# Residue-level notes on a nanobody interface with a Myb/SANT-like domain

## The target surface and the starting nanobody

The surface covered here is strongly basic: several arginines and a lysine line its helices, a few hydrophobic side chains sit among them, and a short loop led by a tryptophan runs along one side. It belongs to the target, putative Alcohol dehydrogenase transcription factor Myb/SANT-like-containing protein 1 from Pleocyemata. The binder is a nanobody, a single antibody domain that makes contact mostly through three loops, CDR1, CDR2 and CDR3. None of the binders described here has been made or tested; every structure and every binding effect is a computed prediction.

Target sequence: MSVPPSATDQGNVHWSREETMVLIELYRQHPCLWNVKVDMYRDRDKRAAALRQITEDMNRSGTTVTTSDVKRKIESLRNQHRRELRKMQK

Starting nanobody sequence: EVQLVESGGGLVQPGGSLRLSCAASGGDTRFHRAGWFRQAPGKEREFVAAINWNFEQIAYADSVKGRFTISADNSKNTAYLQMNSLKPEDTAVYYCAKQNEDFDYDWGQGTLVTVSS

The predicted pose of the binder on its target:
Amino acid sequence: MSVPPSATDQGNVHWSREETMVLIELYRQHPCLWNVKVDMYRDRDKRAAALRQITEDMNRSGTTVTTSDVKRKIESLRNQHRRELRKMQK
Amino acid sequence: EVQLVESGGGLVQPGGSLRLSCAASGGDTRFHRAGWFRQAPGKEREFVAAINWNFEQIAYADSVKGRFTISADNSKNTAYLQMNSLKPEDTAVYYCAKQNEDFDYDWGQGTLVTVSS
């Protein structure tokens, strides 16, 4: 579902549960963004490309988000939704 | 802008121990992914240890496995490196790094560890 910013969002995109689950799966597909066993310090271009690809994939499925929206939502998930991220490890 | 300040370095005899701390202040102080690197004189900076808080993932360089332990305490905005069984080869400036909201890394200024008789 495409979700434009609401009047109460103050610059943040509103994320449905379904959109959040899609984002988590897309994030999982890019280990350079989260896996400490992948070279996390030297490949800025790979991380930037991964974030762009996630953004494109979100928008292809009908969502309207920017890369900044994606970064902000992943940051929120890292702080608040540990259980879902923990499942990525098994 | 976040600032990272390492502490705990110093001169220690071979076989000794040190605990390094990396305190984050200023901007975003949460440690999602953090790491320690070191640089000996005349050498390139090399990876030592990394932790991803959300996934309970930890990785170590082979040269330090079993001797060093990385941890983080986000209630104190601090990452740690416990270094045991230190060897002269561990002599280096140790840097912490923390992944920020843009998936880039912020670096500390470094703390010197010298392992010598």

Residues are numbered sequentially along each chain, not by an antibody scheme. On the target, the arginines are R42, R44, R47, R78, R82 and R86, with K71 nearby and E75 as an acidic exception. L33, Y41, L51, I74 and L85 supply hydrophobic surface, and W34, N35, V36 and K37 form the loop. Each mutant below is compared with the template, meaning the best design reached so far; the starting nanobody is the first template.

## CDR1, CDR2 and CDR3 around E75 and R82

The first mutant combines D28R in CDR1 with W53S in CDR2. Together the changes are predicted to be neutral, and the template stays as it is. In the template, binder D28 lies near target E75, a pairing of like charges, while W53 rests against R82. The new R28 has only slight contact with E75 and N79, and S53 only grazes H81. Binder R30 also loses its hydrogen bond to N79. Relief of the charge clash may be offset by the loss of the tryptophan's contact, but the pair cannot be separated.

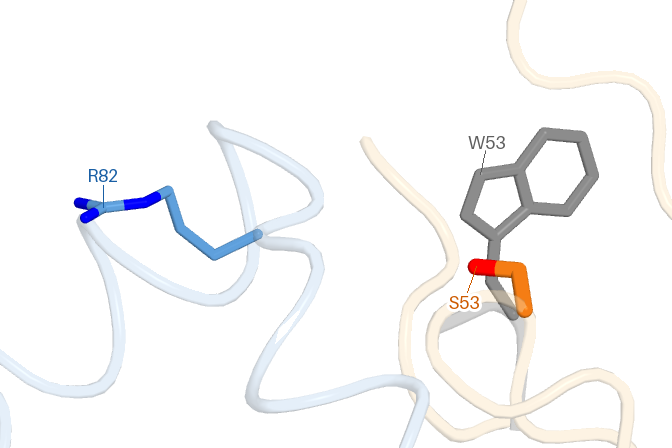
Close-up of W53S, with the old side chain in gray, the new one in orange and target residue R82 in blue. In every panel, a dashed line is a polar contact in that particular model; only those that persist from model to model count as bonds in the text.

The next mutant carries F55L in CDR2 and E101R in CDR3. This pair is predicted to be beneficial, and both changes enter the template. F55 touches Y27, W34, L85 and Q89; L55 gives up Y27, keeps the other three and adds a hydrogen bond from its backbone to Q89. At position 101, a glutamate facing the like-charged E75 becomes an arginine in contact with the same residue. Binder R33 also gains a salt bridge with D39, and Y105 a hydrogen bond to it. Opposite charges at E75 are a likely help, though this mutant alone cannot divide the credit.

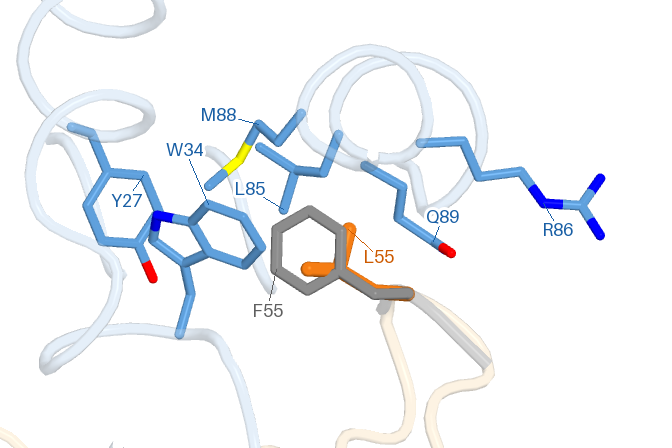
Close-up of F55L beside target residues W34, L85 and Q89, with Y27, R86 and M88 also drawn.

H32N alters CDR1 alone. It is predicted to be severely deleterious, so H32 remains. The histidine hydrogen-bonds to E75 and N79 and lies against R78 and N79. With asparagine the model gives no dependable placement of the complex, leaving no new contacts to compare. Asparagine is polar too, but it is smaller and has no aromatic ring, which may leave this spot underfilled.

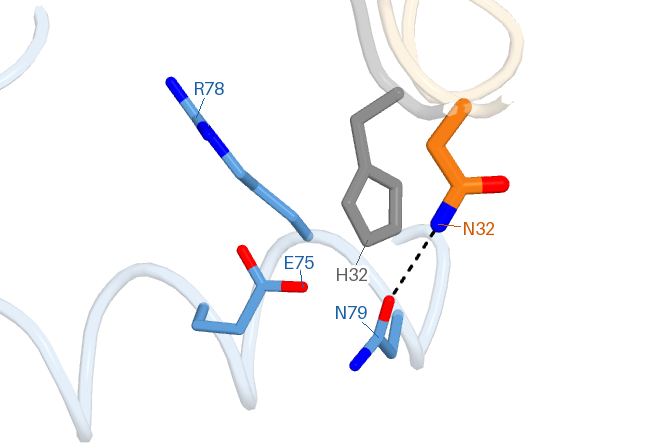
Close-up of H32N, with target residues E75, R78 and N79.

## CDR2 and CDR3 between the W34 loop and R47

N52L and E56Q, both in CDR2, are tested together. The combination is predicted to be damaging, and neither change is kept. The side chain of N52 hydrogen-bonds to the backbone of W34, and E56 forms a salt bridge with R86. L52 instead lies against Q89, and Q56 against H81. The whole pose shifts, and R33 trades its salt bridge with D39 for a position close to the like-charged R78. An inference is that the uncharged replacements lose polar and ionic partners they cannot replace; which loss matters more is unresolved.

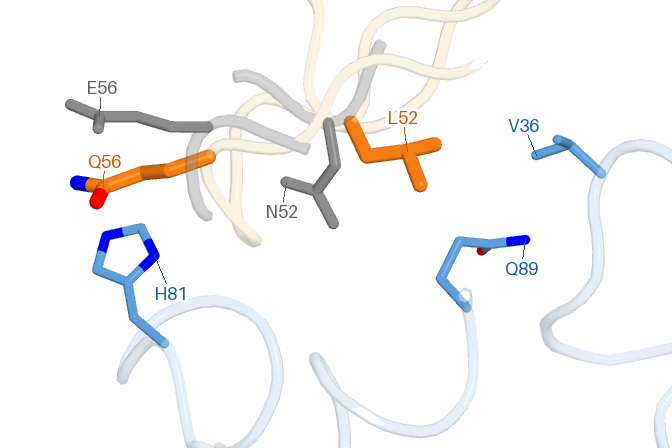
Close-up of N52L and E56Q, with the old binder laid onto the new pose and target residues V36, H81 and Q89 drawn.

A wider mutant spans all three loops: R33Y, W53E, Q57H and Q99M. As a set, these changes are predicted to be deleterious, and the template is unchanged. R33 loses its contacts with W34 and D39, including the salt bridge, and Y33 touches only V36. W53 has no lasting contact in this template, whereas E53 meets R78. Q57 gives up its side-chain hydrogen bond to the backbone of V36, and H57 lies against Q89. Q99 hydrogen-bonds to R78, while M99 makes only marginal contact with L33 and R78 of the target. Lost polar contacts are a plausible common cause, but no single change can be blamed.

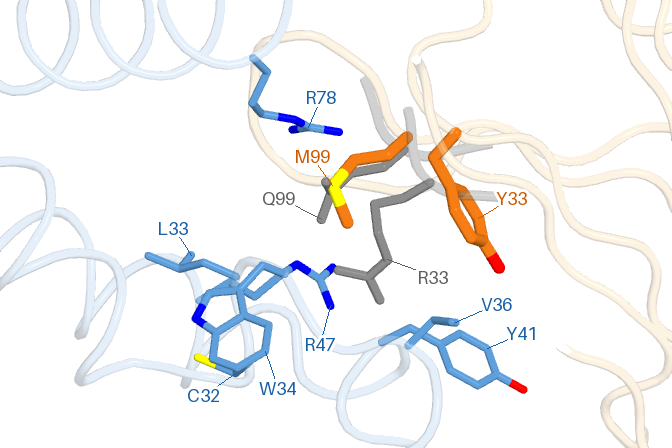
Close-up of R33Y and Q99M, with target residues L33, W34, V36 and R78 among those drawn.

Y105W exchanges one aromatic residue for another in CDR3. Here it is predicted to be severely damaging, and Y105 stays. The tyrosine hydrogen-bonds to D39 and lies against Y41 and R47; the tryptophan mutant has no reliable modelled pose. Tryptophan is larger and lacks the tyrosine hydroxyl, so either a poorer fit or a lost polar contact may be involved in this template.

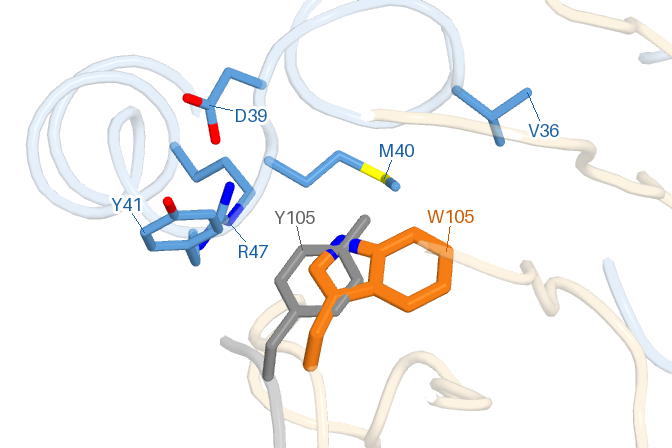
Close-up of Y105W, with target residues D39, Y41 and R47 drawn alongside V36 and M40.

L55F puts phenylalanine back at position 55 while leaving R101 in place. On its own, this change is predicted to be deleterious, and the template keeps L55. F55 still touches L85 and Q89 but loses W34 and the backbone hydrogen bond to Q89. Elsewhere, R33 loses its salt bridge with D39 and Y105 its hydrogen bond to the same residue, although Y105 gains contact with M40. Since only one residue differs, leucine is favored here when R101 is present, perhaps because the smaller side chain is easier to accommodate.

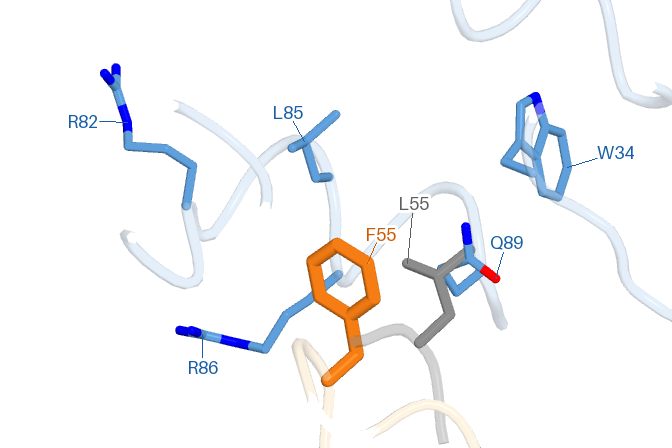
Close-up of L55F, with target residues W34, L85 and Q89 drawn alongside R82 and R86.

N52A, N54D, E56D and Q57Y remodel CDR2 together. The set is predicted to be damaging, and none of it is carried forward. D54 gains a salt bridge with R78 in place of the asparagine's contacts there, and D56 preserves the one with R86. By contrast, A52 has only faint contact with V36 and no longer bonds to the backbone of W34, while Y57 touches V36 without the glutamine's hydrogen bond. The lost polar contacts at 52 and 57 may outweigh the acidic gain at 54, though the grouping leaves this uncertain.

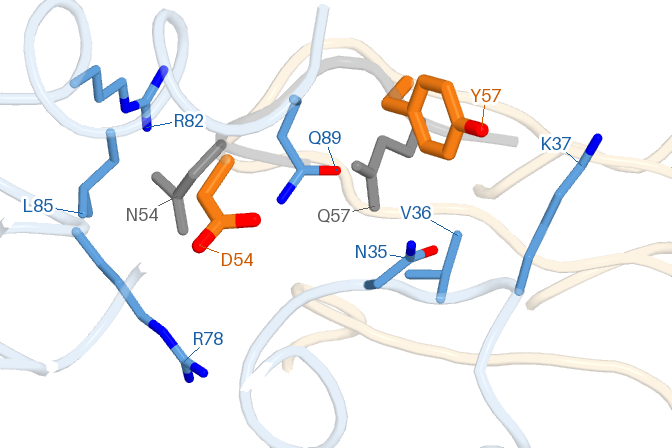
Close-up of N54D and Q57Y, with target residues V36, R78 and L85 among those drawn.

## CDR3 against E75 and the arginines

R101Y tests the CDR3 residue facing E75. It is predicted to be strongly deleterious, and R101 is retained. Tyrosine keeps contact with E75 and adds R72, so a count of neighbors would not predict the result. What it lacks is the arginine's positive charge, a likely reason given the acidic partner. R33 and Y105 also lose their contacts with D39.

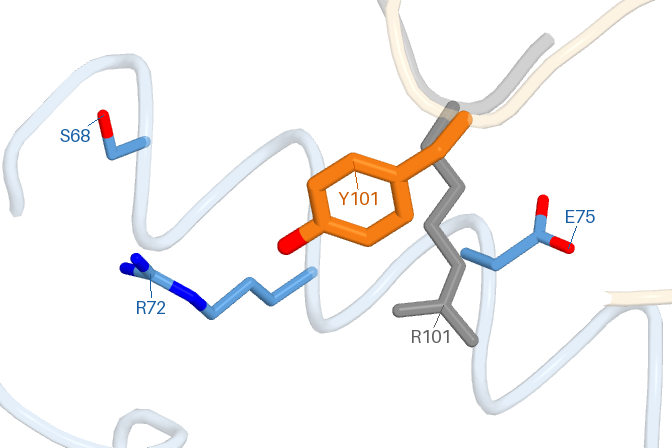
Close-up of R101Y, with target residues S68, R72 and E75.

D104T and Y105M change adjacent CDR3 residues. The double mutant is predicted to be severely damaging, so both original residues remain. D104 forms salt bridges with R44 and R47, and Y105 bonds to D39 and touches Y41 and R47. The mutant has no trustworthy pose. Threonine cannot supply the aspartate's negative charge, which probably contributes, but the loss of the tyrosine ring could matter as well.

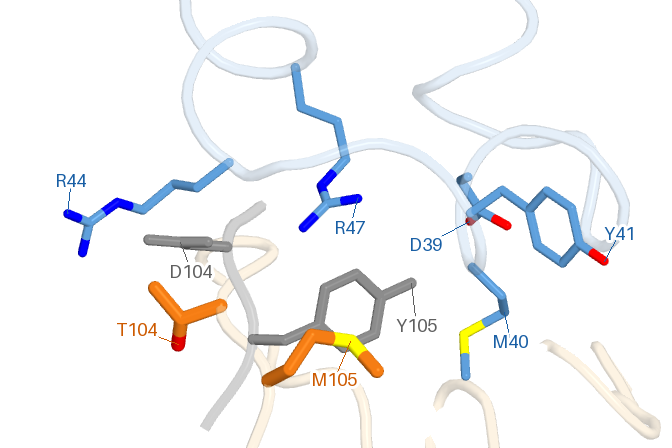
Close-up of D104T and Y105M, with target residues D39, Y41, R44 and R47 among those drawn.

N54Y, Q57V, F103W and D104W change two residues in CDR2 and two in CDR3. Their combined effect is predicted to be strongly deleterious, and the template stands. The original residues bond to R78 and to the backbone of V36, fill the area around L33, L51, K71 and I74, and pair ionically with R44 and R47. No dependable complex is modelled for the mutant. Removing the acidic charge at 104 while adding bulk elsewhere is a reasonable suspect, but the four effects cannot be told apart.

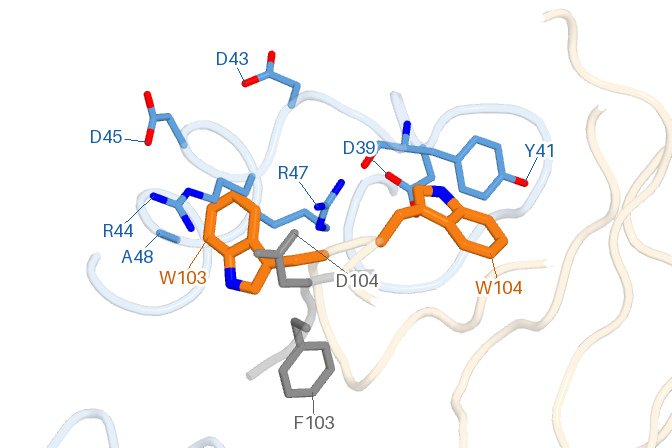
Close-up of F103W and D104W, with the mutant laid onto the earlier design's pose and target residues Y41, R44 and R47 among those drawn.

Q99A trims a single CDR3 side chain. The change is predicted to be severely damaging, and Q99 stays. Glutamine hydrogen-bonds to R78; alanine has no polar group with which to do so, a likely cause of the loss. The model finds no convincing pose for this mutant.

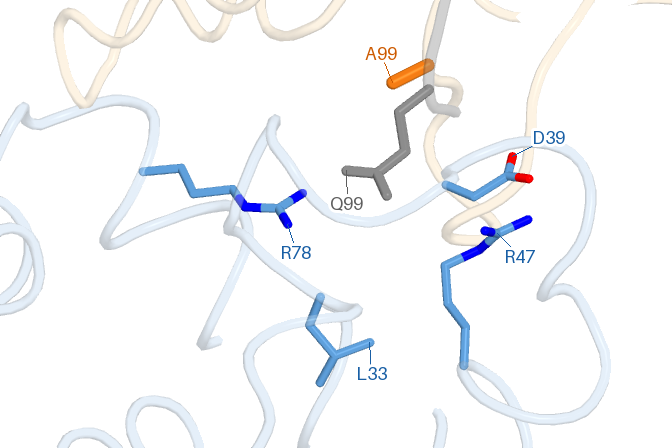
Close-up of Q99A, with target residues L33, D39, R47 and R78.

## CDR1 and CDR2 along the W34 loop

R33L replaces a charged CDR1 residue with a hydrophobic one. It is predicted to be advantageous, and the template now carries it. The arginine has a salt bridge with D39, a hydrogen bond to the backbone of target L33, and contact with W34 and V36. The binder's new L33 rests against W34 and M40 instead. Nearby, the backbone of N54 bonds to R86, and L55 and E56 also touch that arginine, whereas Q57 loses its bond to V36 and Y105 its bond to D39. Leucine's match to hydrophobic neighbors may be worth more than the ionic contact it replaces.

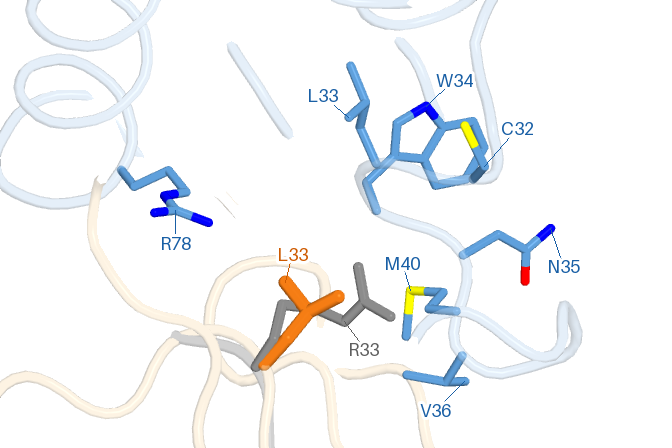
Close-up of R33L, with target residues L33, W34, V36 and M40 among those drawn.

N52S makes a small polar substitution in CDR2. It is predicted to be deleterious, and N52 is kept. The asparagine side chain bonds to the backbone of W34, while serine settles into no lasting contact. Other contacts also go: binder L33 with M40, W53 with R82, and the backbone of N54 with R86. Serine is polar but shorter, which may be why it fails to replace asparagine.

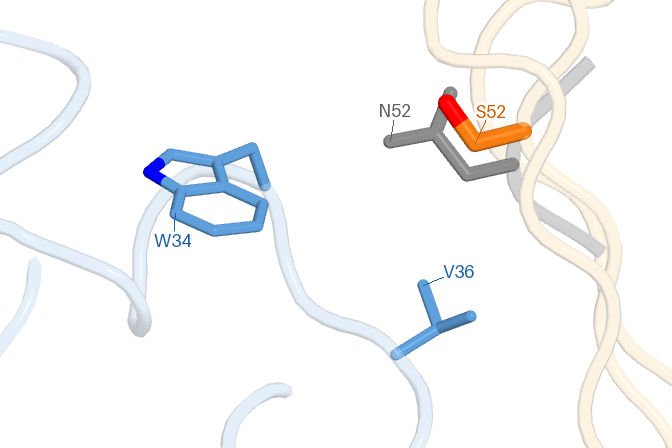
Close-up of N52S, with target residues W34 and V36.

A59V in CDR2 is paired with D104S in CDR3. The two are predicted to be severely damaging together, and neither is adopted. A59 lies against V36, and D104 holds its salt bridges with R44 and R47. The mutant has no well-defined pose. Loss of negative charge at 104 is a likely contributor; whether valine's added bulk also hurts cannot be determined.

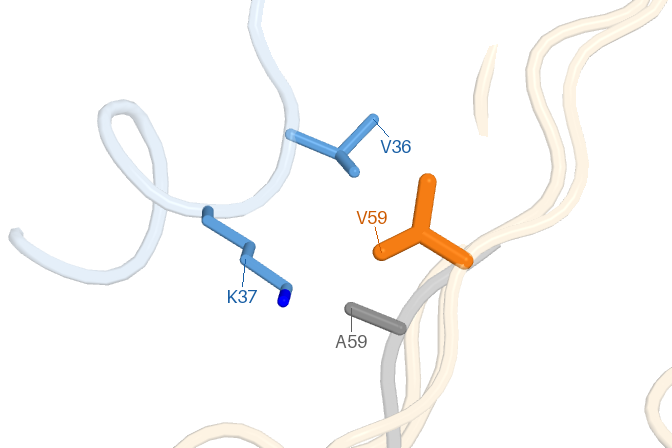
Close-up of A59V, with target residues V36 and K37.

## Acidic and aromatic contacts across the basic face

N54D, E56D, Q99E and Y105W are introduced together. The group is predicted to be beneficial, and all four changes join the template. D54 touches R78 but gives up the asparagine's contact with R82 and backbone bond to R86. D56 retains a salt bridge with R86, though not the one with R82. E99 replaces a hydrogen bond to R78 with salt bridges to both R47 and R78, while W105 stays against Y41 and loses M40 and R47. Q57 regains its bond to the backbone of V36. Added negative charge facing arginines is the likeliest benefit, but the credit belongs to the group. Y105W arrives in a different setting from its solo test: binder L33 is present, and Y105 no longer bonds to D39.

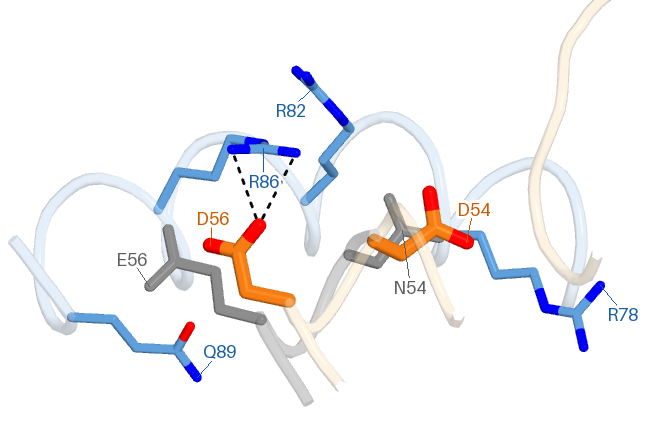
Close-up of N54D and E56D, with target residues R78, R82, R86 and Q89.

F103V shortens the central hydrophobic residue of CDR3. It is predicted to be strongly damaging, and F103 remains. Phenylalanine touches L51, K71, I74 and R78, and its backbone bonds to R47. Valine reaches only L51 and K71, and the backbone bond is gone. The smaller, non-aromatic side chain probably leaves part of this hydrophobic area uncovered.

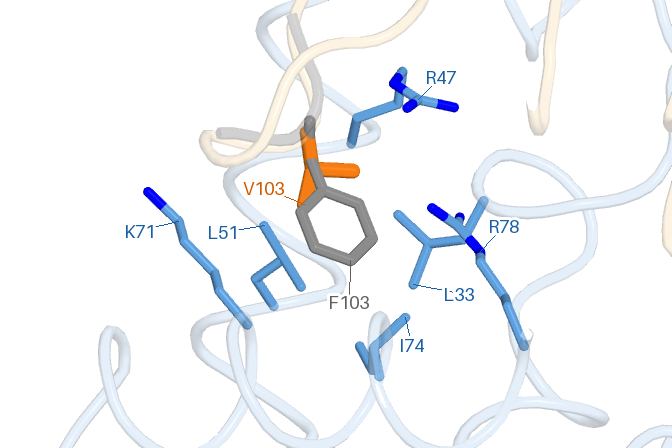
Close-up of F103V, with target residues L51, K71, I74 and R78 among those drawn.

D56Y swaps an acidic CDR2 residue for an aromatic one. It is predicted to be tolerated, with no clear gain or loss, and the template keeps D56. The aspartate's salt bridge with R86 gives way to a hydrogen bond and surface contact with the same arginine. These interactions may roughly compensate for one another.

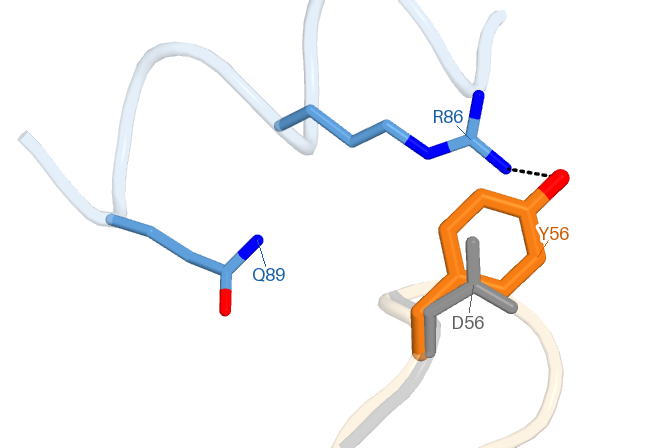
Close-up of D56Y, with target residues R86 and Q89.

## The assembled interface

The best design overall is the template that includes N54D, E56D, Q99E and Y105W. Relative to the starting nanobody it also carries R33L, F55L and E101R, and its predicted improvement over that start is large.

Final nanobody sequence: EVQLVESGGGLVQPGGSLRLSCAASGGDTRFHLAGWFRQAPGKEREFVAAINWDLDQIAYADSVKGRFTISADNSKNTAYLQMNSLKPEDTAVYYCAKENRDFDWDWGQGTLVTVSS

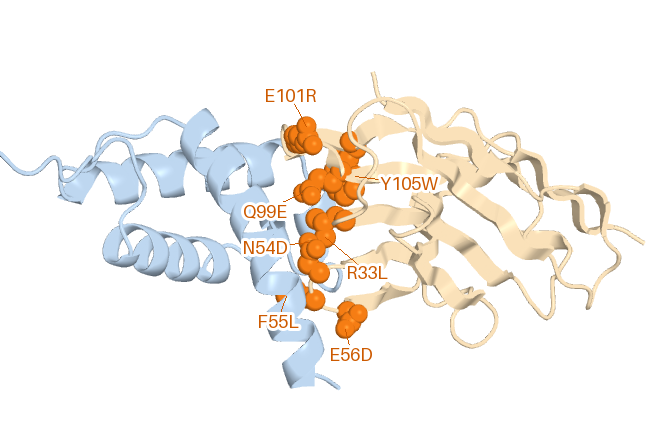
The whole final complex, with the target in pale blue, the binder in pale orange and the side chains that differ from the start shown as orange spheres.

## What this target wants from a binder

The predictions favor a binder that meets the arginines with acidic or polar side chains, answers E75 with positive charge, and places hydrophobic groups only where the surface is hydrophobic. In CDR3, F103 anchors the area around L51, K71 and I74, and trimming it to valine is costly. Position 99 needs a polar partner for R78: alanine fails alone, and glutamate appears in a successful group. D104 faces R44 and R47, and every mutant that removes its charge fares badly, though always alongside other changes. Arginine at 101 suits E75 better than tyrosine does, even though tyrosine keeps the contact.

In CDR1, H32 is worth preserving, and leucine is preferred to arginine at 33. In CDR2, N52 should keep its side-chain bond to the backbone of W34; serine is a poor substitute, and leucine and alanine appear only in unfavorable groups. Leucine outperforms phenylalanine at 55. Position 56 is more forgiving, since aspartate and tyrosine both engage R86 and score alike in the predictions. Q57 is best left alone, although its replacements have never been tested singly.

Two cautions remain. Tryptophan at 105 is damaging alone in an earlier template yet present in the best design, so its value seems to depend on its surroundings. Aspartate at 54 likewise appears in one unfavorable group and one favorable group. What to avoid is clearer: uncharged residues opposite the arginines at 104, a shortened side chain at 103, and the loss of polar contacts at 52 and 99.